Client: The target is a TfoX/Sxy family protein from Actinomycetota.

Target sequence: MAYDEKLADRVREELGARKNIDEIKMFGGLCFTLNGNMACGVRKDGLLVRVAVDEFEQLLKQPGAHTMDMMAGRTPKGFIVVDGASVSTKPTLKKWVARGVAMAAAMPPKAKGKAKVKKKK

Starting nanobody, numbered sequentially: DVQLQESGGGLVQAGGSLRLSCAASGSISSFYVSGWWRQAPGKEREFVARIFESGTTRLADSVKGRFTISIDSAENTLALQMNRLKPEDTAVYYCFAAGSDAYWGQGTQVTVSS

The two are predicted to dock like this:
């Protein structure tokens, strides 16, 4: 699985010591979940961000933003990929990560009684 | 840390109106998204309405045409205007705001009698 490991470290720094963050490998990238809901991820082609469908078209106009290509050519309107160059500064990365975190945090936590969140030291 | 406090709940007859307010200790307009969720007895918390920093709003299908969400920047509050209330709207209503961090209020009870 190939993804930008330096960007992944920068995302870890932006998420900080937040509780209930897990990492999952998915679609050749690394995804960060909050309470079991995907917030953002790191792929070879950049930062993957959960977005509101209501804001999808507007956010695609941002520098370096483009649609997520999935298997079988599907393009979900709930996610945007942002080129690594377009999140090269801390403020730009922070803004995109915050959008994904906010959307994941707005979702109900996954209600599994025995599910345990994988913790990072 | 930002603290959120709801107010404006209460008992109202079906067909009536209530206006909920959510006061924030920090700037409510600085969050990427803020909104309202509700939880009825024995049910999971469900989405009601949200507003983004862009001004875009979204309401749950069950409340479209009856509820309106807005931000009053001068008073630093998030508001939910609830019209034509139904007994099915009875719930604890929670204020929510998120950006880099996420915050929930303690909730305010809304009870709609038939």

Consultant: All structures and binding outcomes here are computed rather than measured.

Client: What happens with the binder mutations Thr56 to Ile and Thr57 to Ile in CDR2, plus Ser100 to Ile in CDR3?

Consultant: The predicted effect is strongly positive, making this the current lead. Ile100 keeps serine's backbone hydrogen bond to target Arg18 and adds packing against target Val97 and Ala98. Position 56 shifts from target Asp54 to Glu55 and Gln58, while 57 makes no steady contact either way. Covering nonpolar helix surface plausibly helps, though no single mutation can take the credit.

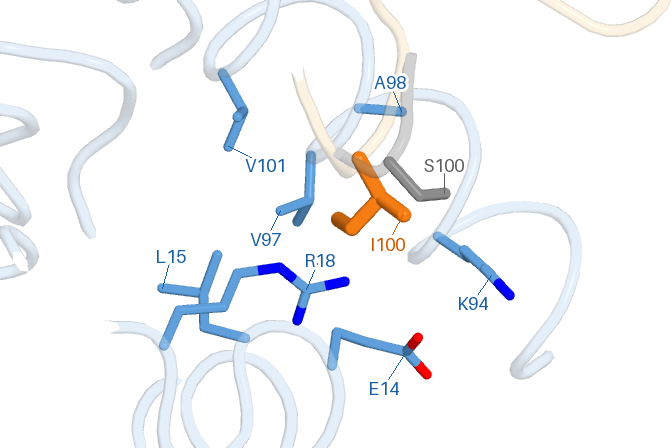
Ser100 to Ile near target Arg18, Val97 and Ala98, with the old side chain gray, the new one orange and target residues blue. Dashes in these pictures mark polar contacts in a single prediction; only those that persist from model to model count as bonds in the text.

Client: How about Tyr32 to Asp in CDR1, with Gly99 to Trp in CDR3?

Consultant: This variant comes out far behind in the prediction, with no reliable binding pose. In the current lead, Tyr32 hydrogen-bonds to target Glu55 and lies against Glu55, Arg99 and Ala102. Aspartate may repel that glutamate, and tryptophan may not fit where Gly99 grazes the target helix.

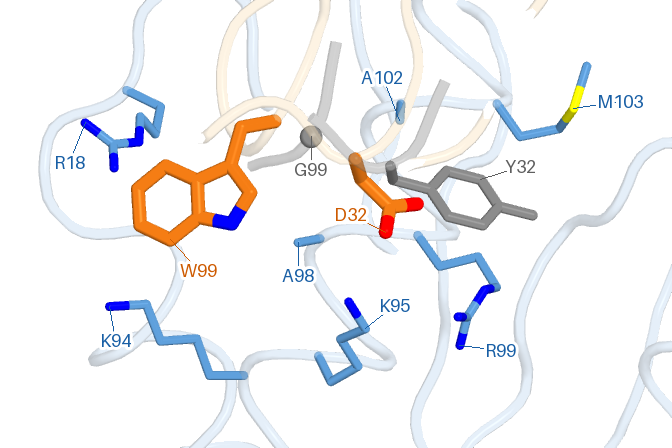
Tyr32 to Asp and Gly99 to Trp, near target Ala98, Arg99 and Ala102.

Client: And Tyr32 to Arg, with Ser54 to Ala and Arg58 to Tyr in CDR2?

Consultant: Together they are computed to be highly unfavorable, and no convincing complex emerges. Tyr32 and Ser54 both hydrogen-bond to target Glu55, and Arg58 forms a salt bridge with target Asp54. Disturbing all three probably undermines recognition of that acidic pair.

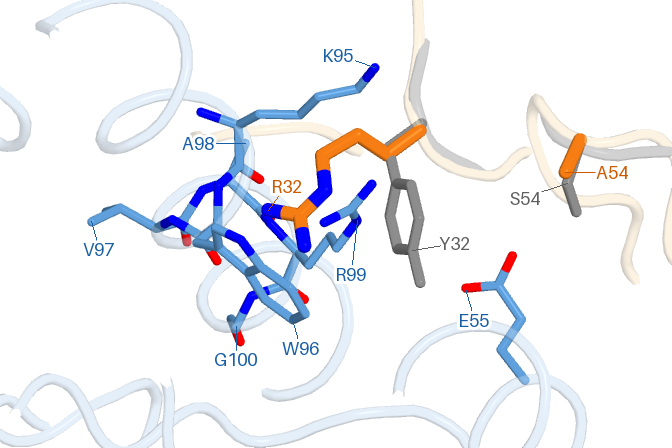
Tyr32 to Arg and Ser54 to Ala, laid onto the earlier design's pose, near target Glu55 and Arg99.

Client: What about Glu53 to Lys in CDR2, with Ile100 to Ser?

Consultant: The variant is predicted to bind much more weakly, and its placement is uncertain. Binder Glu53 only brushes target Lys95, but a lysine there could repel it. Serine also lacks the bulk that Ile100 sets against target Val97 and Ala98.

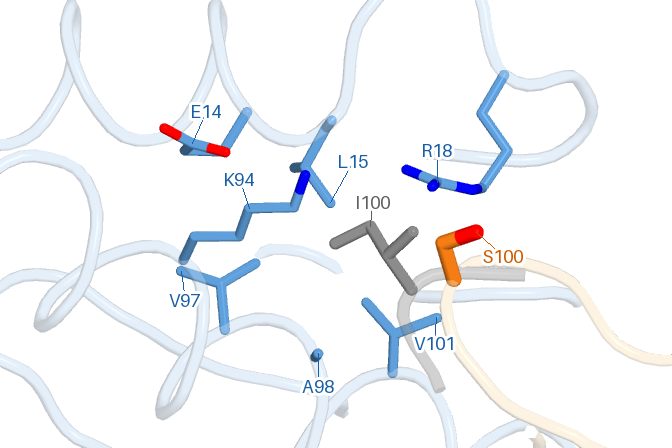
Ile100 to Ser, near target Arg18, Val97 and Ala98.

Client: What does Val33 to Pro do in CDR1?

Consultant: Its predicted effect is sharply negative, leaving no dependable pose. Val33 rests against target Met103. Proline restricts the backbone and removes its amide hydrogen, so it may distort the stretch that also holds Tyr32.

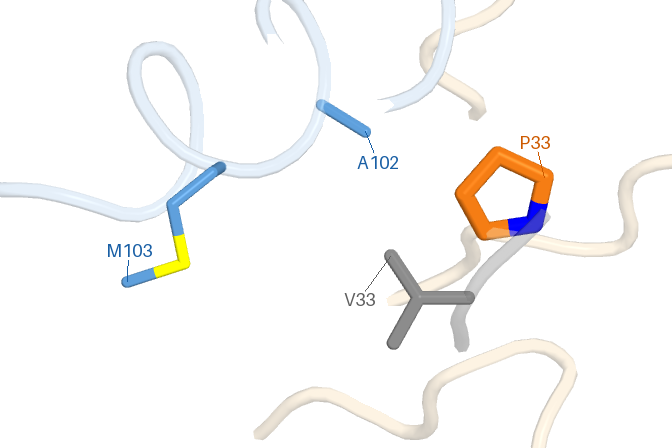
Val33 to Pro, beside target Ala102 and Met103.

Client: And Phe96 to Asp, at the base of CDR3?

Consultant: That falls far behind in the prediction, without a credible docked arrangement. The phenylalanine ring covers target Ala105 and Ala106. Their methyl groups offer a carboxylate no partner, so burying aspartate there is probably costly.

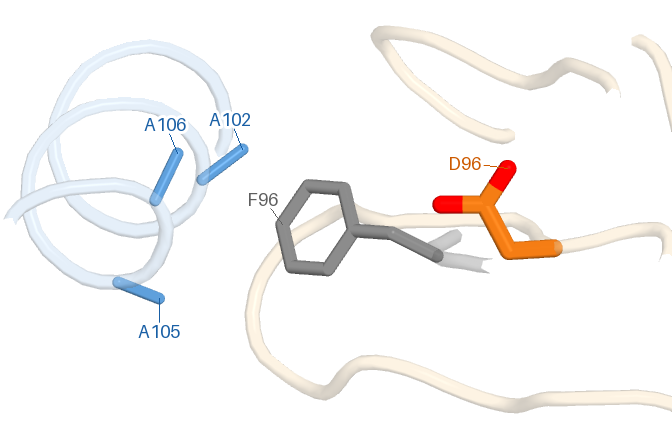
Phe96 to Asp, facing target Ala102, Ala105 and Ala106.

Client: How do Ile100 to Thr and Ala102 to Val fare in CDR3?

Consultant: Much weaker binding is predicted, with no settled pose. Threonine is branched like isoleucine but shorter and more polar, so it may cover target Val97 and Ala98 poorly. Binder Ala102 just skims target Ala105, and valine might crowd that spot.

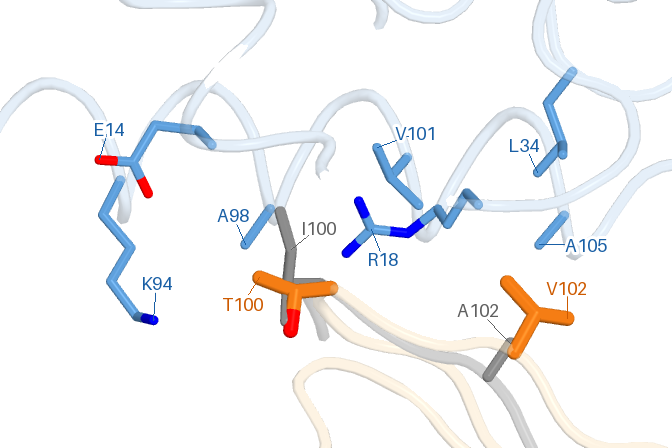
Ile100 to Thr and Ala102 to Val, near target Arg18, Ala98 and Ala105.

Client: What about Phe52 to Leu and Arg58 to Lys, both in CDR2?

Consultant: This variant comes out far ahead in the prediction and becomes the current lead. Phe52 touches target Ala52, Asp54, Glu55 and Met103, whereas leucine keeps only Glu55. Lys58 barely reaches target Asp54, giving up arginine's salt bridge. Meanwhile, binder Tyr32 gains contact with target Met103, and Val33 with target Ala102. Perhaps the smaller side chains let CDR1 settle closer, but their separate effects are unknown.

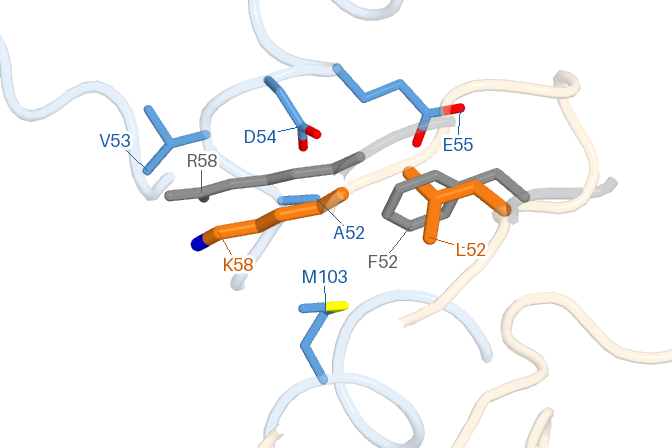
Phe52 to Leu and Arg58 to Lys, near target Asp54, Glu55 and Met103.

Client: And Tyr32 to Lys, with Phe96 to Ile and Ala98 to Ile in CDR3?

Consultant: The combination is computed to be very unfavorable, and no pose can be trusted. It removes the tyrosine bonded to target Glu55 and the ring covering target Ala105 and Ala106. It also adds bulk where binder Ala98 meets target Ala102. Any of these could be responsible.

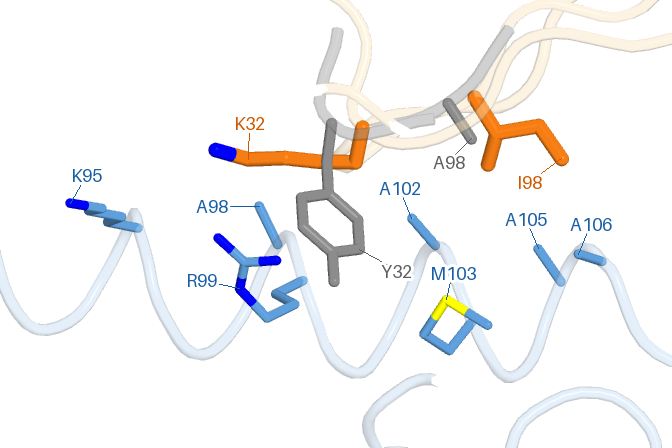
Tyr32 to Lys and Ala98 to Ile, near target Arg99, Ala102 and Met103.

Client: What comes of Val33 to Leu?

Consultant: It is predicted to bind more tightly, so the current lead now carries Leu33. Valine packs against target Ala102, while leucine only lightly touches Ala102 and Met103. The contacts don't explain the gain.

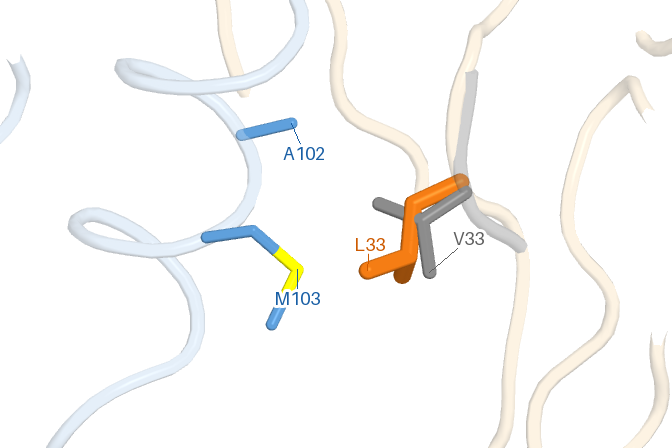
Val33 to Leu, beside target Ala102 and Met103.

Client: How about Leu52 to Trp?

Consultant: The predicted effect is strongly negative. Tryptophan reaches beyond leucine's contact with target Glu55 to Ala52, Asp54 and Met103, and hydrogen-bonds to Asp54. Binder Leu33 and Lys58 gain packing too, although Ile56 loses target Glu55. A large ring may strain the fit, and extra contacts need not mean a better design.

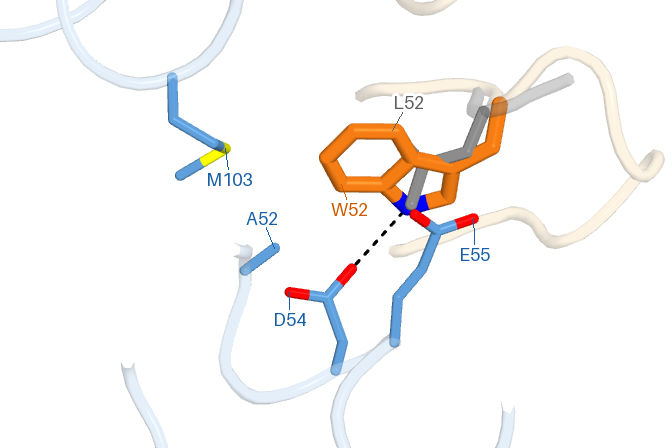
Leu52 to Trp, among target Ala52, Asp54, Glu55 and Met103.

Client: What if Ile56 goes to Thr and Ile100 to Ser?

Consultant: The variant comes out behind in the prediction. Thr56 retains target Asp54 but loses Glu55. Ser100 preserves the backbone hydrogen bond to target Arg18 but sheds the packing on Lys94, Val97 and Ala98. This suggests that at least one of these isoleucines contributes through its nonpolar bulk.

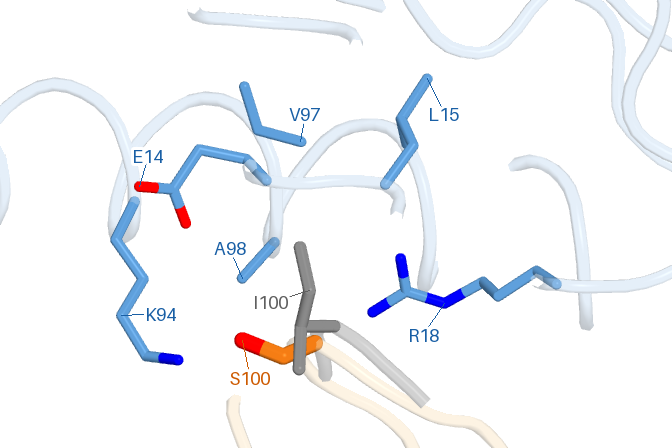
Ile100 to Ser, near target Arg18, Lys94, Val97 and Ala98.

Client: And Ser54 to Asn, Lys58 to Arg and Gly99 to Val?

Consultant: Predicted binding is far weaker. Asn54 keeps serine's hydrogen bond to target Glu55 and adds one to Gln58, while Arg58 and Val99, like the residues they replace, hardly touch the target. However, binder Asp101 loses its salt bridge to target Arg18, and Ile100 loses target Lys94. Valine may reshape CDR3, though its effect isn't isolated.

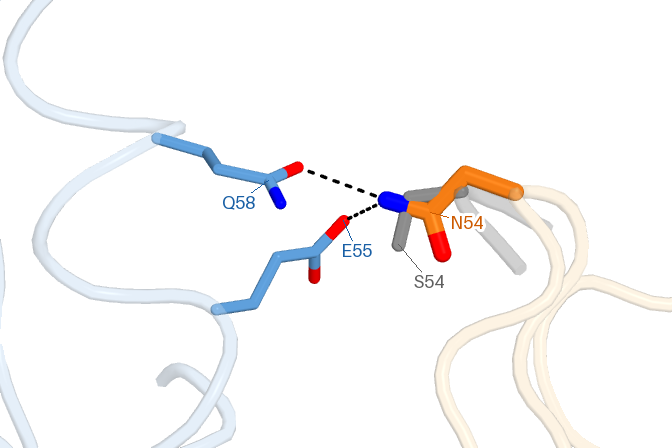
Ser54 to Asn, beside target Glu55 and Gln58.

Client: What about Tyr32 to Arg with Ala98 to Glu?

Consultant: That pair lands far behind in the prediction, with no well-defined complex. Arginine could in principle pair with target Glu55, but may not reproduce tyrosine's packing on target Arg99 and Ala102. Glutamate brings size and charge to a nonpolar contact with that same alanine.

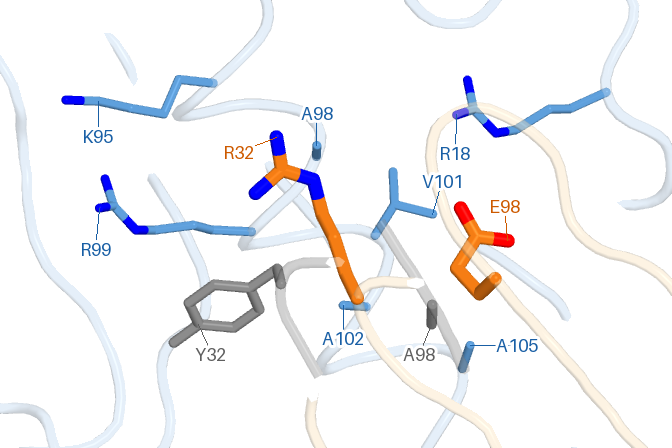
Tyr32 to Arg and Ala98 to Glu, near target Arg99, Ala102 and Ala105.

Client: How does Leu52 to Arg do?

Consultant: It is computed to be highly unfavorable. Arginine still lies against target Glu55 and adds a salt bridge to it. Yet binder Ser54 loses its hydrogen bond to that glutamate, Tyr32 loses its packing there, and Ile56 loses target Asp54. The new charge pair seems to disrupt more than it supplies.

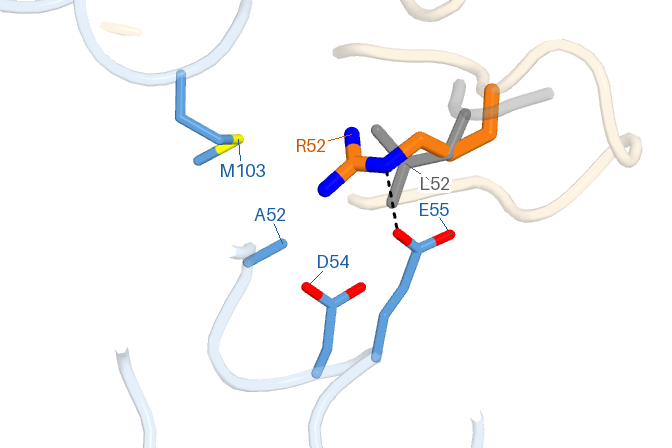
Leu52 to Arg, near target Asp54, Glu55 and Met103.

Client: And Leu52 to Val?

Consultant: The predicted effect is negative. Both residues pack against target Glu55, so the contacts alone don't account for it. Valine is shorter and branches nearer the backbone, and may fill the space less well.

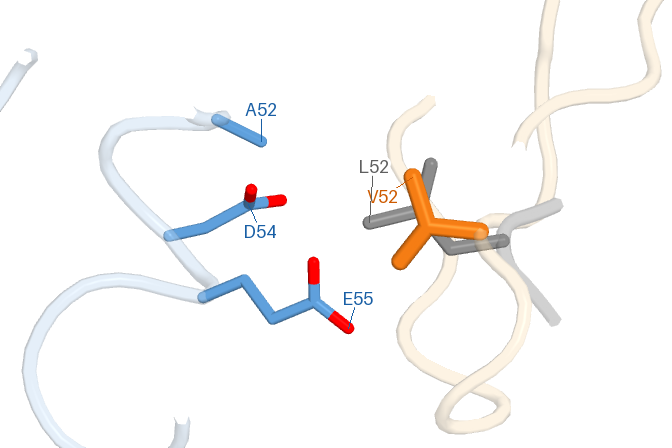
Leu52 to Val, near target Ala52, Asp54 and Glu55.

Client: Which design is best overall?

Consultant: The current lead, which carries Val33 to Leu, Phe52 to Leu, Thr56 to Ile, Thr57 to Ile, Arg58 to Lys and Ser100 to Ile. It is predicted to bind much more tightly than the starting nanobody, with a confidently modelled interface.

Its sequence is: DVQLQESGGGLVQAGGSLRLSCAASGSISSFYLSGWWRQAPGKEREFVARILESGIIKLADSVKGRFTISIDSAENTLALQMNRLKPEDTAVYYCFAAGIDAYWGQGTQVTVSS

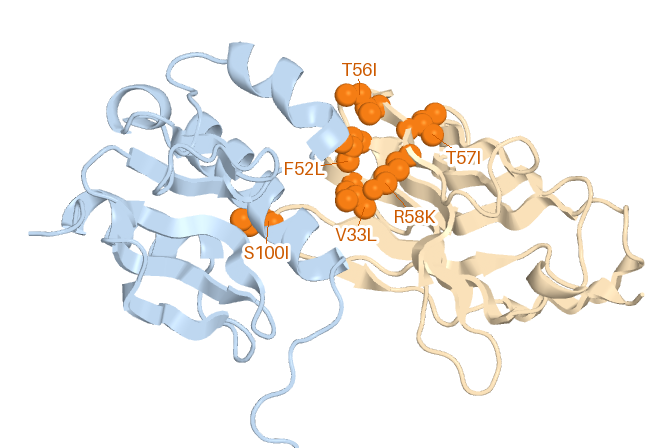
The whole final complex, with the target pale blue, the binder pale orange and side chains that differ from the start as orange spheres.

Client: So what does this target want from a binder?

Consultant: Along the target helix from Lys94 to Ala106, the predictions favor nonpolar cover: Ile100 on Lys94, Val97 and Ala98, a small alanine at binder position 98 against Ala102, and Phe96 and framework Trp37 around Ala106. Beside it, target Arg18 is held by the backbone of Ile100 and a salt bridge from Asp101.

At the target's acidic pair, they favor hydrogen bonds from Tyr32 and Ser54 to Glu55, a salt bridge from Arg50 to Asp54, and aliphatic packing from Leu52 and Ile56. Leucine is the preferred residue among those tried at both 33 and 52.

They disfavor proline at binder position 33, aspartate at 96, and tryptophan, arginine or, less severely, valine at 52. Charged residues at 32, larger ones at 98 or 99 and small polar ones at 100 also look best avoided, though that evidence comes only from combined mutations.